Nanobody variants against the toxin RelE

The target is the addiction module toxin RelE from Alphaproteobacteria, with the sequence: MDFFRTKSYEKGLKRLAKLGASQADLDAIEPMIAANPETGDLIKGSGGLRKMRFAYGAAGKSGGGRTIYYVLIGEDQAYLLTAYPKVDKDDLSADELKMFKALIKELLK

The starting binder is a nanobody, numbered sequentially along its chain: EVQLVESGGGVVQPGGSLRLSCAASGFPVNSRNTYWYRQAAGIERELIASINVLELIYYVDSVKGRFTISRDNSENTMYLQMNSLRAEDTGLYYCAATGEPTGRPLAPPGYWGQGTLVTVSS

Modelled complex:
């Protein structure tokens, strides 16, 4: 599976590292999606965006981090749209959702 | 006319760092998908990193966490920051770009630079 990252995702990884995520915690995100592309919950109204929870440092999955991603199964591709600690937010804002939906629409043209 | 010129290659010890530059002319660097390829002796040229017109970034597994691709639109230049270099990173590094704008992140290149040599001495 090929993984493509946004700048928002790369920035999110840096934020998670500052809050105690190890490189091993962060390196596990892509293998979890590759093992099961549908592991994240579908986000209602998103047109296929998924939210996956993951643990880092001492935090459990429910209190740890989130990855927002999109899978194009026929192409074996995943788009890593953002990652963040739950302490910053749990769900995308309406503006973030709109931005990521527009991005995916441009990619699939 | 489109030109891509790489620079920043050199000799470095294992664990060291280098920053490669790819100066673009004839087009805004952010108007194309742009790529870093490398070619080691006896091996076909391989894609190692890309950034597309939508700023989606790809890395091959062997460089993830060690290399960072970026672009500076004011200098019309793409960069590859290479950290934690290993002997297997030795090779000729090429920048490349698509011939036309496209949203597809792995569209084939239409333009190539001449390459810059990176040697990681053991």

The complexes described here are models, and every binding outcome is a prediction drawn from them rather than a measurement.

The first trial combines I57->V and Y58->W in the binder's CDR2, and the pair is predicted to be helpful. Position 57 hydrogen bonds to target R5 backbone to backbone, which valine does just as isoleucine did. W58 keeps the tyrosine's packing against target D2 and F4 and adds a hydrogen bond to D2, for which the indole NH is a natural donor. That bond may explain the gain, although this trial cannot separate the mutations. Both enter the working design, the best variant so far and the basis for the next comparison.

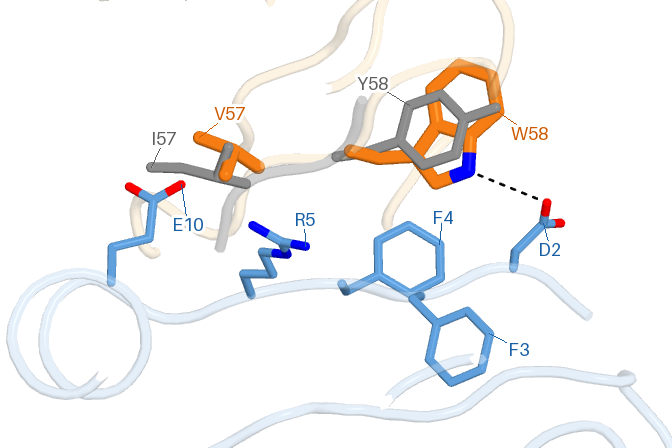
Binder Y58->W and I57->V, with old side chains in gray, new ones in orange, and target D2, F4 and R5 in blue. Only one of the repeated predictions is pictured each time, with dashes for its possible hydrogen bonds; the description keeps to bonds found in a majority of the models.

The second trial pairs E55->Q in CDR2 with P105->D in CDR3 and is expected to hurt greatly. In the working design, E55 forms a salt bridge with target K7, and P105 rests against target F4 and Y79. The variant cannot be placed reliably on the target, so its contacts are unknown. Losing the charge pair or bringing a carboxylate against aromatic rings could each be costly. Neither mutation is kept.

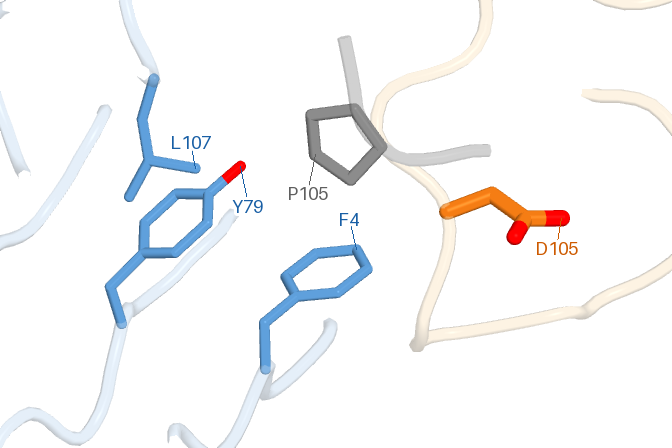
Binder P105->D beside target F4, Y79 and L107.

Made alone, E55->S is predicted to be harmless. Serine still touches target K7 but cannot form the glutamate's salt bridge. The charge pair therefore seems to contribute little, as is common when water competes for both partners. With nothing gained, the working design retains E55.

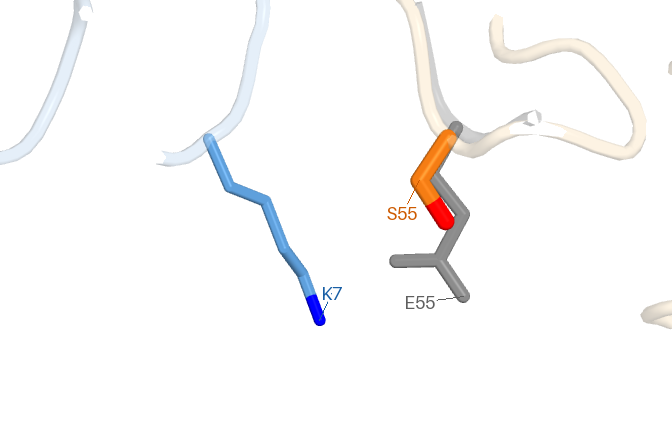
Binder E55->S beside target K7.

The next trial, V53->T in CDR2, is expected to help. Threonine resembles valine in shape but carries a hydroxyl in place of one methyl group. Neither residue makes a consistent contact with the target, and nearby binder L56 loses its packing against target R5, so the contacts do not explain the improvement. T53 is carried forward.

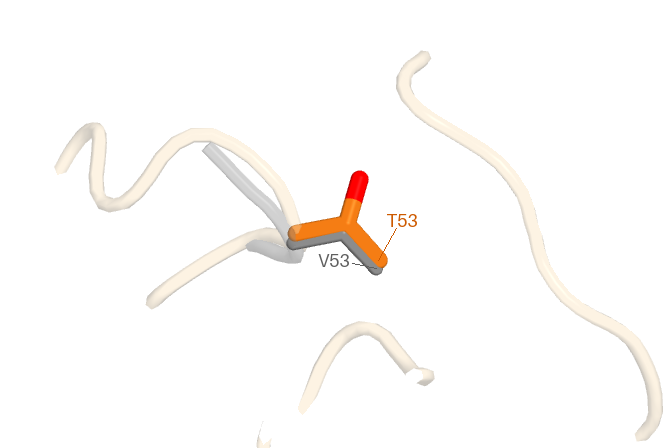
Binder V53->T, with no target residue near enough to be drawn.

The reversal W58->Y is predicted to be harmful. Tyrosine still lies against target D2 and F4, but the hydrogen bond to D2 disappears. Because V57 stays in place, this trial isolates position 58 and supports a contribution from the tryptophan itself, probably through its ability to pack and donate that bond at once. W58 stays.

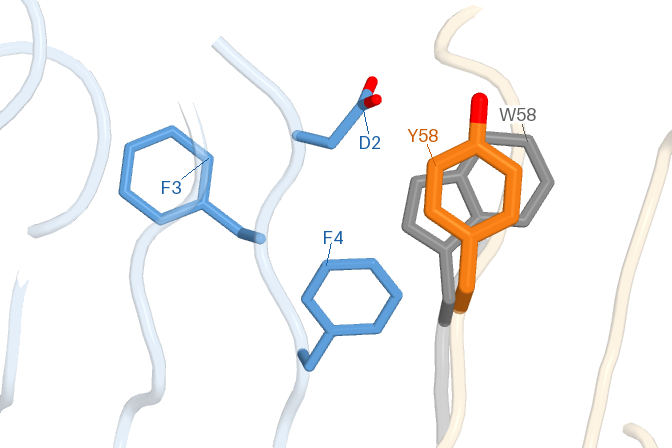
Binder W58->Y beside target D2, F3 and F4.

In CDR3, P105->W is expected to hurt severely. The proline of the working design fits against target F4, Y79 and L107, whereas the tryptophan variant yields no trustworthy arrangement of the complex. A nonpolar patch need not accept every nonpolar residue: the indole may be too large, or the loop may depend on proline's restricted backbone. P105 is retained.

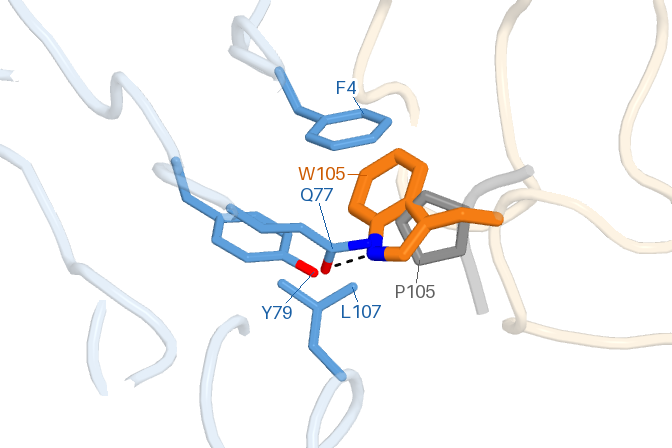
Binder P105->W beside target F4, Q77, Y79 and L107.

In the same loop, G103->H is predicted to be helpful. Glycine, which has no side chain, only grazes target L107. Histidine reaches E106 on that target helix, lying against it and forming a hydrogen bond. The gain plausibly comes from giving an acidic residue a polar partner at a position that offered almost no contact before. H103 joins the working design.

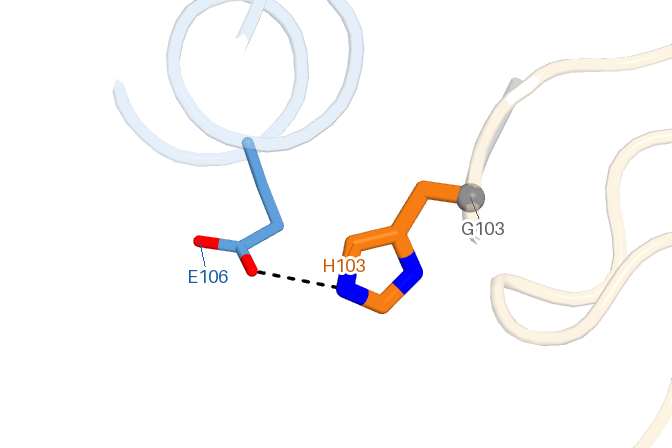
Binder G103->H beside target E106.

Together, L56->Y and H103->R are predicted to be very harmful. L56 sits among target F4, T6, Y79 and L107. Tyrosine keeps the first three contacts but loses L107, and binder L54 also comes away from target L103. R103 remains against target E106, with a salt bridge replacing the histidine's hydrogen bond. The lost leucine contacts suggest that the larger ring holds CDR2 away from the target helix, but the two mutations cannot be judged separately. Both are discarded.

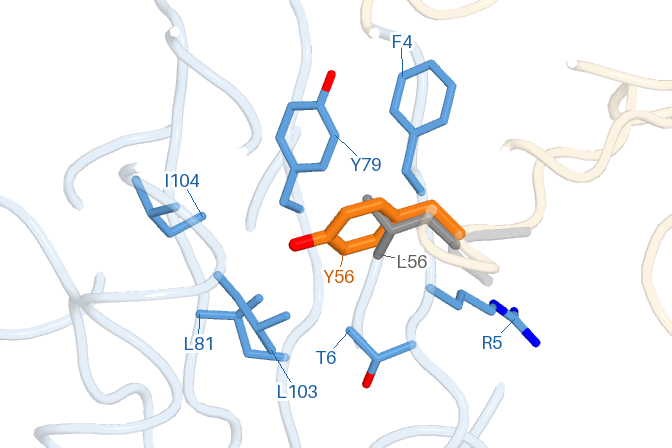
Binder L56->Y among target F4, T6, Y79 and L103.

The single mutation L56->V is expected to help. Valine preserves the packing against target F4, T6 and L107 while giving up Y79. No new contact accounts for the result. One possibility is that a compact, beta-branched side chain fits with less strain and favors an extended backbone beside the target strand. The working design takes V56.

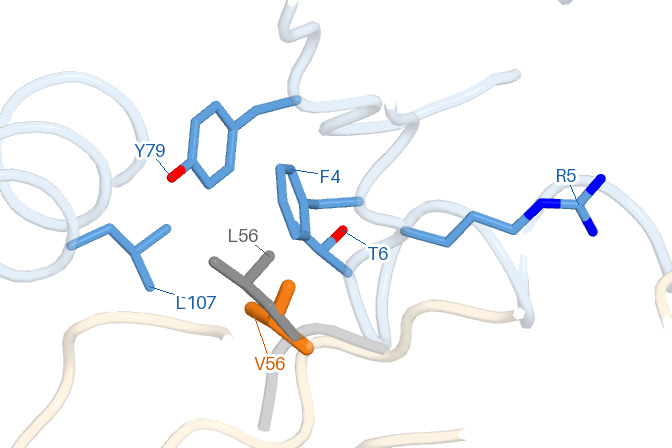
Binder L56->V among target F4, T6, Y79 and L107.

The following trial makes P105->Y, which is predicted to be strongly harmful. Tyrosine touches target F4 as proline does, but the neighboring binder residue L106 loses its own contact with F4. A bulky ring in place of proline may reshape this part of CDR3, an interpretation that also fits the tryptophan result. The proline stays.

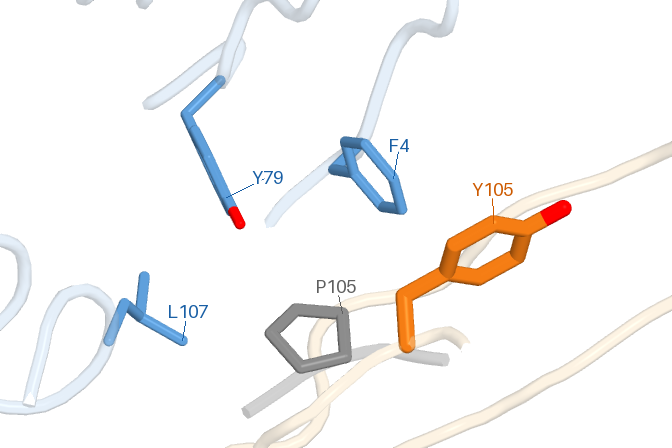
Binder P105->Y beside target F4, Y79 and L107.

Back in CDR2, W58->R is expected to hurt. Arginine forms a salt bridge with target D2 and still meets F4, but the tryptophan's packing against D2 is gone. Complementary charge on a flexible side chain appears to be a poor exchange for a rigid ring that both covers D2 and hydrogen bonds to it. The mutation is dropped.

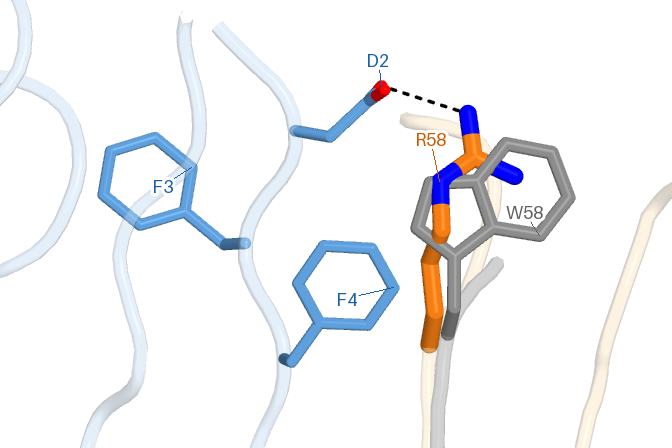
Binder W58->R beside target D2, F3 and F4.

At the adjacent position, V57->W is predicted to be harmless. The backbone hydrogen bond with target R5 survives, while packing shifts from R5 to target T6. Since that bond uses only main-chain atoms, it may explain why so large a change of side chain is tolerated. Tryptophan brings no clear advantage, and V57 remains.

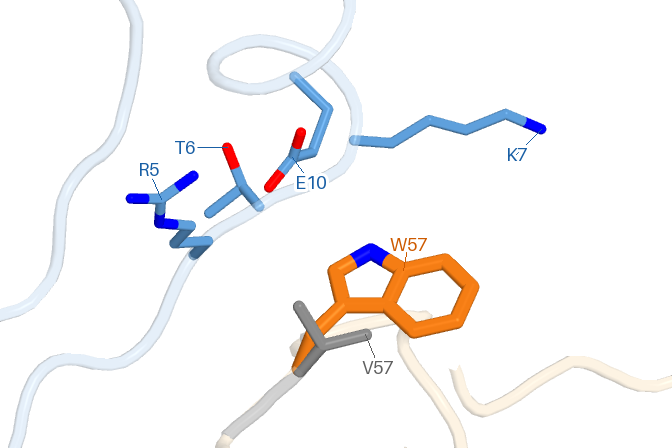
Binder V57->W beside target R5, T6, K7 and E10.

Combining T34->M in CDR1 with W58->R is predicted to be harmful. Position 34 has no stable contact with the target as either residue. R58 again pairs with target D2 and touches F4 without reproducing the tryptophan's packing on D2. The outcome resembles that of W58->R alone, so methionine offers no evident rescue, and neither mutation is adopted.

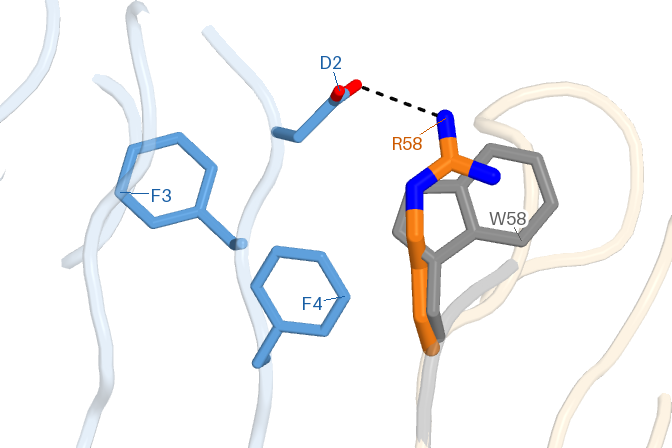
Binder W58->R, from the pair with T34->M, beside target D2, F3 and F4.

The CDR3 mutation R104->K is expected neither to help nor to hurt. Arginine only brushes target L107, and lysine makes a similarly faint contact with target K109. The positive charge is conserved and neither side chain engages closely, which is consistent with a peripheral role. The working design keeps R104.

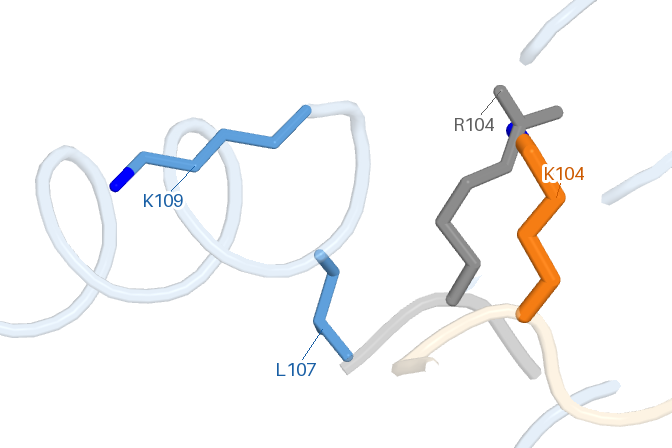
Binder R104->K near target L107 and K109.

A trial of V57->M with L106->R is expected to hurt. M57 holds the backbone bond to target R5 and moves its packing to target T6 and K7. R106 abandons the leucine's contact with target F4 for a salt bridge with D2, while binder W58 loses both its hydrogen bond and its packing with D2. Arginine may be displacing the tryptophan from their shared partner. The earlier tolerance at position 57 fits that reading without proving it, and both mutations are set aside.

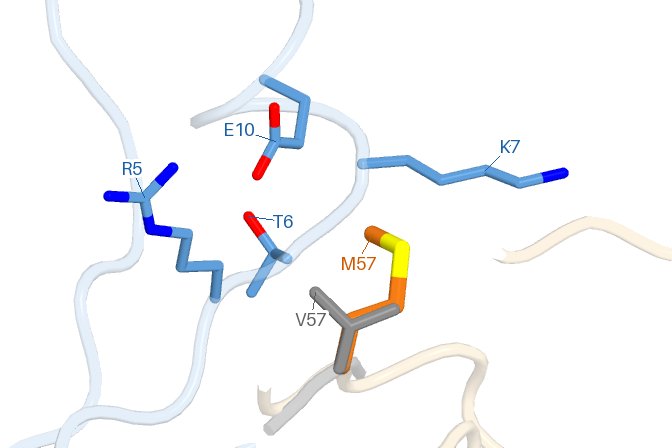
Binder V57->M beside target R5, T6, K7 and E10.

Next, V56->Q is predicted to be highly harmful. Valine nestles against target F4, T6 and L107, but with glutamine the model finds no dependable placement for the binder. A polar amide would probably have to shed water at this largely nonpolar site without finding good partners in return. V56 is kept.

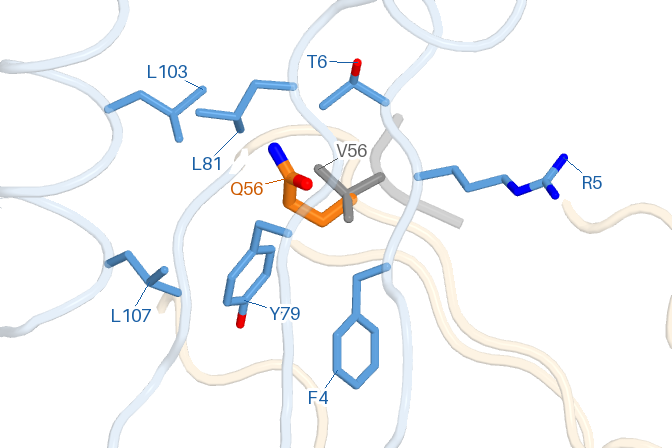
Binder V56->Q among target F4, T6, Y79 and L107.

In CDR3, L106->F is predicted to be harmless. Phenylalanine maintains the leucine's packing against target F4 and also reaches D2, with no clear benefit from the added contact. Either hydrophobic side chain seems adequate to cover F4, and L106 stays in the working design.

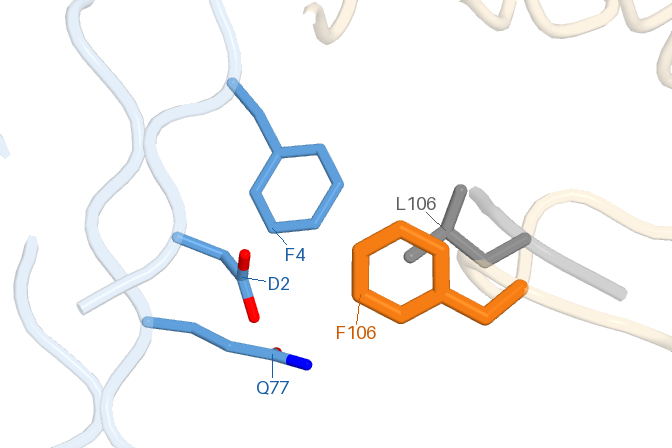
Binder L106->F beside target D2, F4 and Q77.

The mutation W58->S is expected to hurt. Serine hydrogen bonds to the backbone of target F3 and still touches F4, but it loses all contact with D2. As with tyrosine and arginine, supplying only some of the tryptophan's packing and polar bonding appears insufficient. W58 is retained.

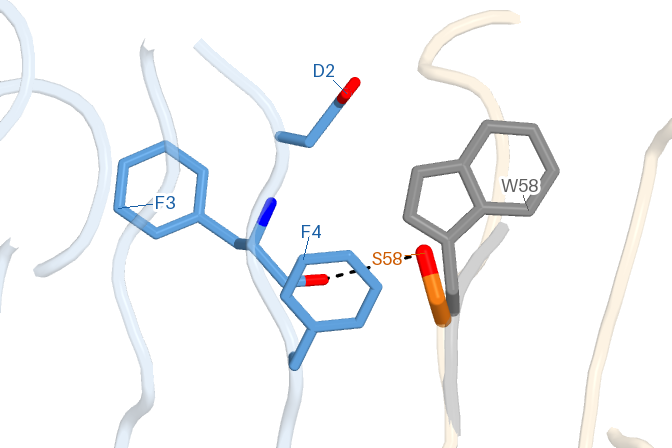
Binder W58->S beside target D2, F3 and F4.

Elsewhere in CDR2, E55->Y is predicted to be harmless. The glutamate's packing and salt bridge with target K7 give way to glancing contacts with target R5 and K7. Taken with the serine result, this suggests that the interaction with K7 is dispensable. The working design is left unchanged.

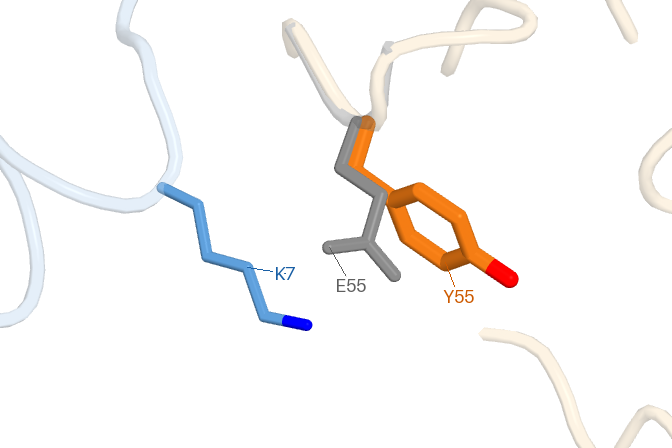
Binder E55->Y beside target K7.

The best design overall carries V53->T, L56->V, I57->V, Y58->W and G103->H. Together these mutations are expected to help greatly relative to the starting nanobody, and the interface is modeled with confidence. Its sequence is: EVQLVESGGGVVQPGGSLRLSCAASGFPVNSRNTYWYRQAAGIERELIASINTLEVVWYVDSVKGRFTISRDNSENTMYLQMNSLRAEDTGLYYCAATGEPTHRPLAPPGYWGQGTLVTVSS

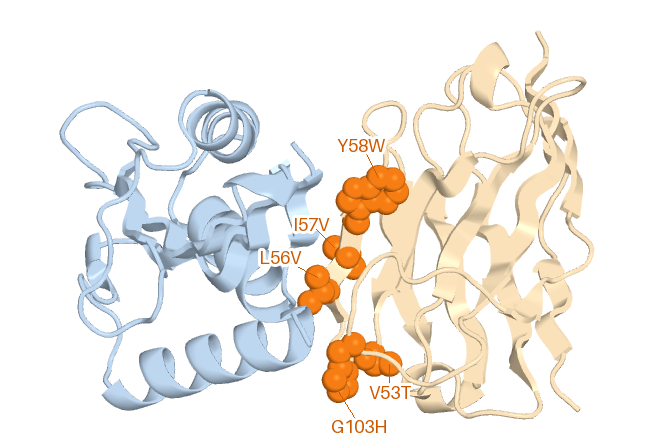
The final complex, with the target in pale blue, the binder in pale orange, and side chains that differ from the start as orange spheres.

The predictions favor a binder that surrounds target F4 with well-fitted nonpolar side chains, supplied here by positions 56, 58, 105 and 106. Position 58 does best with tryptophan, which covers target D2 and F4 and hydrogen bonds to D2. Position 56 prefers compact, hydrophobic valine, position 105 prefers proline, and position 106 accepts leucine or phenylalanine. Position 57 bonds to target R5 through its backbone and tolerates a much larger side chain.

Around this center, the models favor histidine at position 103 against target E106, although only its packing persists in the final complex, and threonine at position 53 for reasons the contacts do not reveal. Binder L54 lies against target L103 and L107, and framework K64 forms a salt bridge with target E30, but neither is tested by mutation. Position 55 is permissive, and position 104 accepts either arginine or lysine.

The predictions disfavor large aromatic rings at position 105, glutamine at position 56, and every tested replacement of W58. Aspartate at 105, tyrosine at 56 and arginine at 103 or 106 are also suspect, though each appears only in a paired trial. No variant that gains a salt bridge is predicted to improve, so added charge seems a poor reason to disturb the close packing around target F4.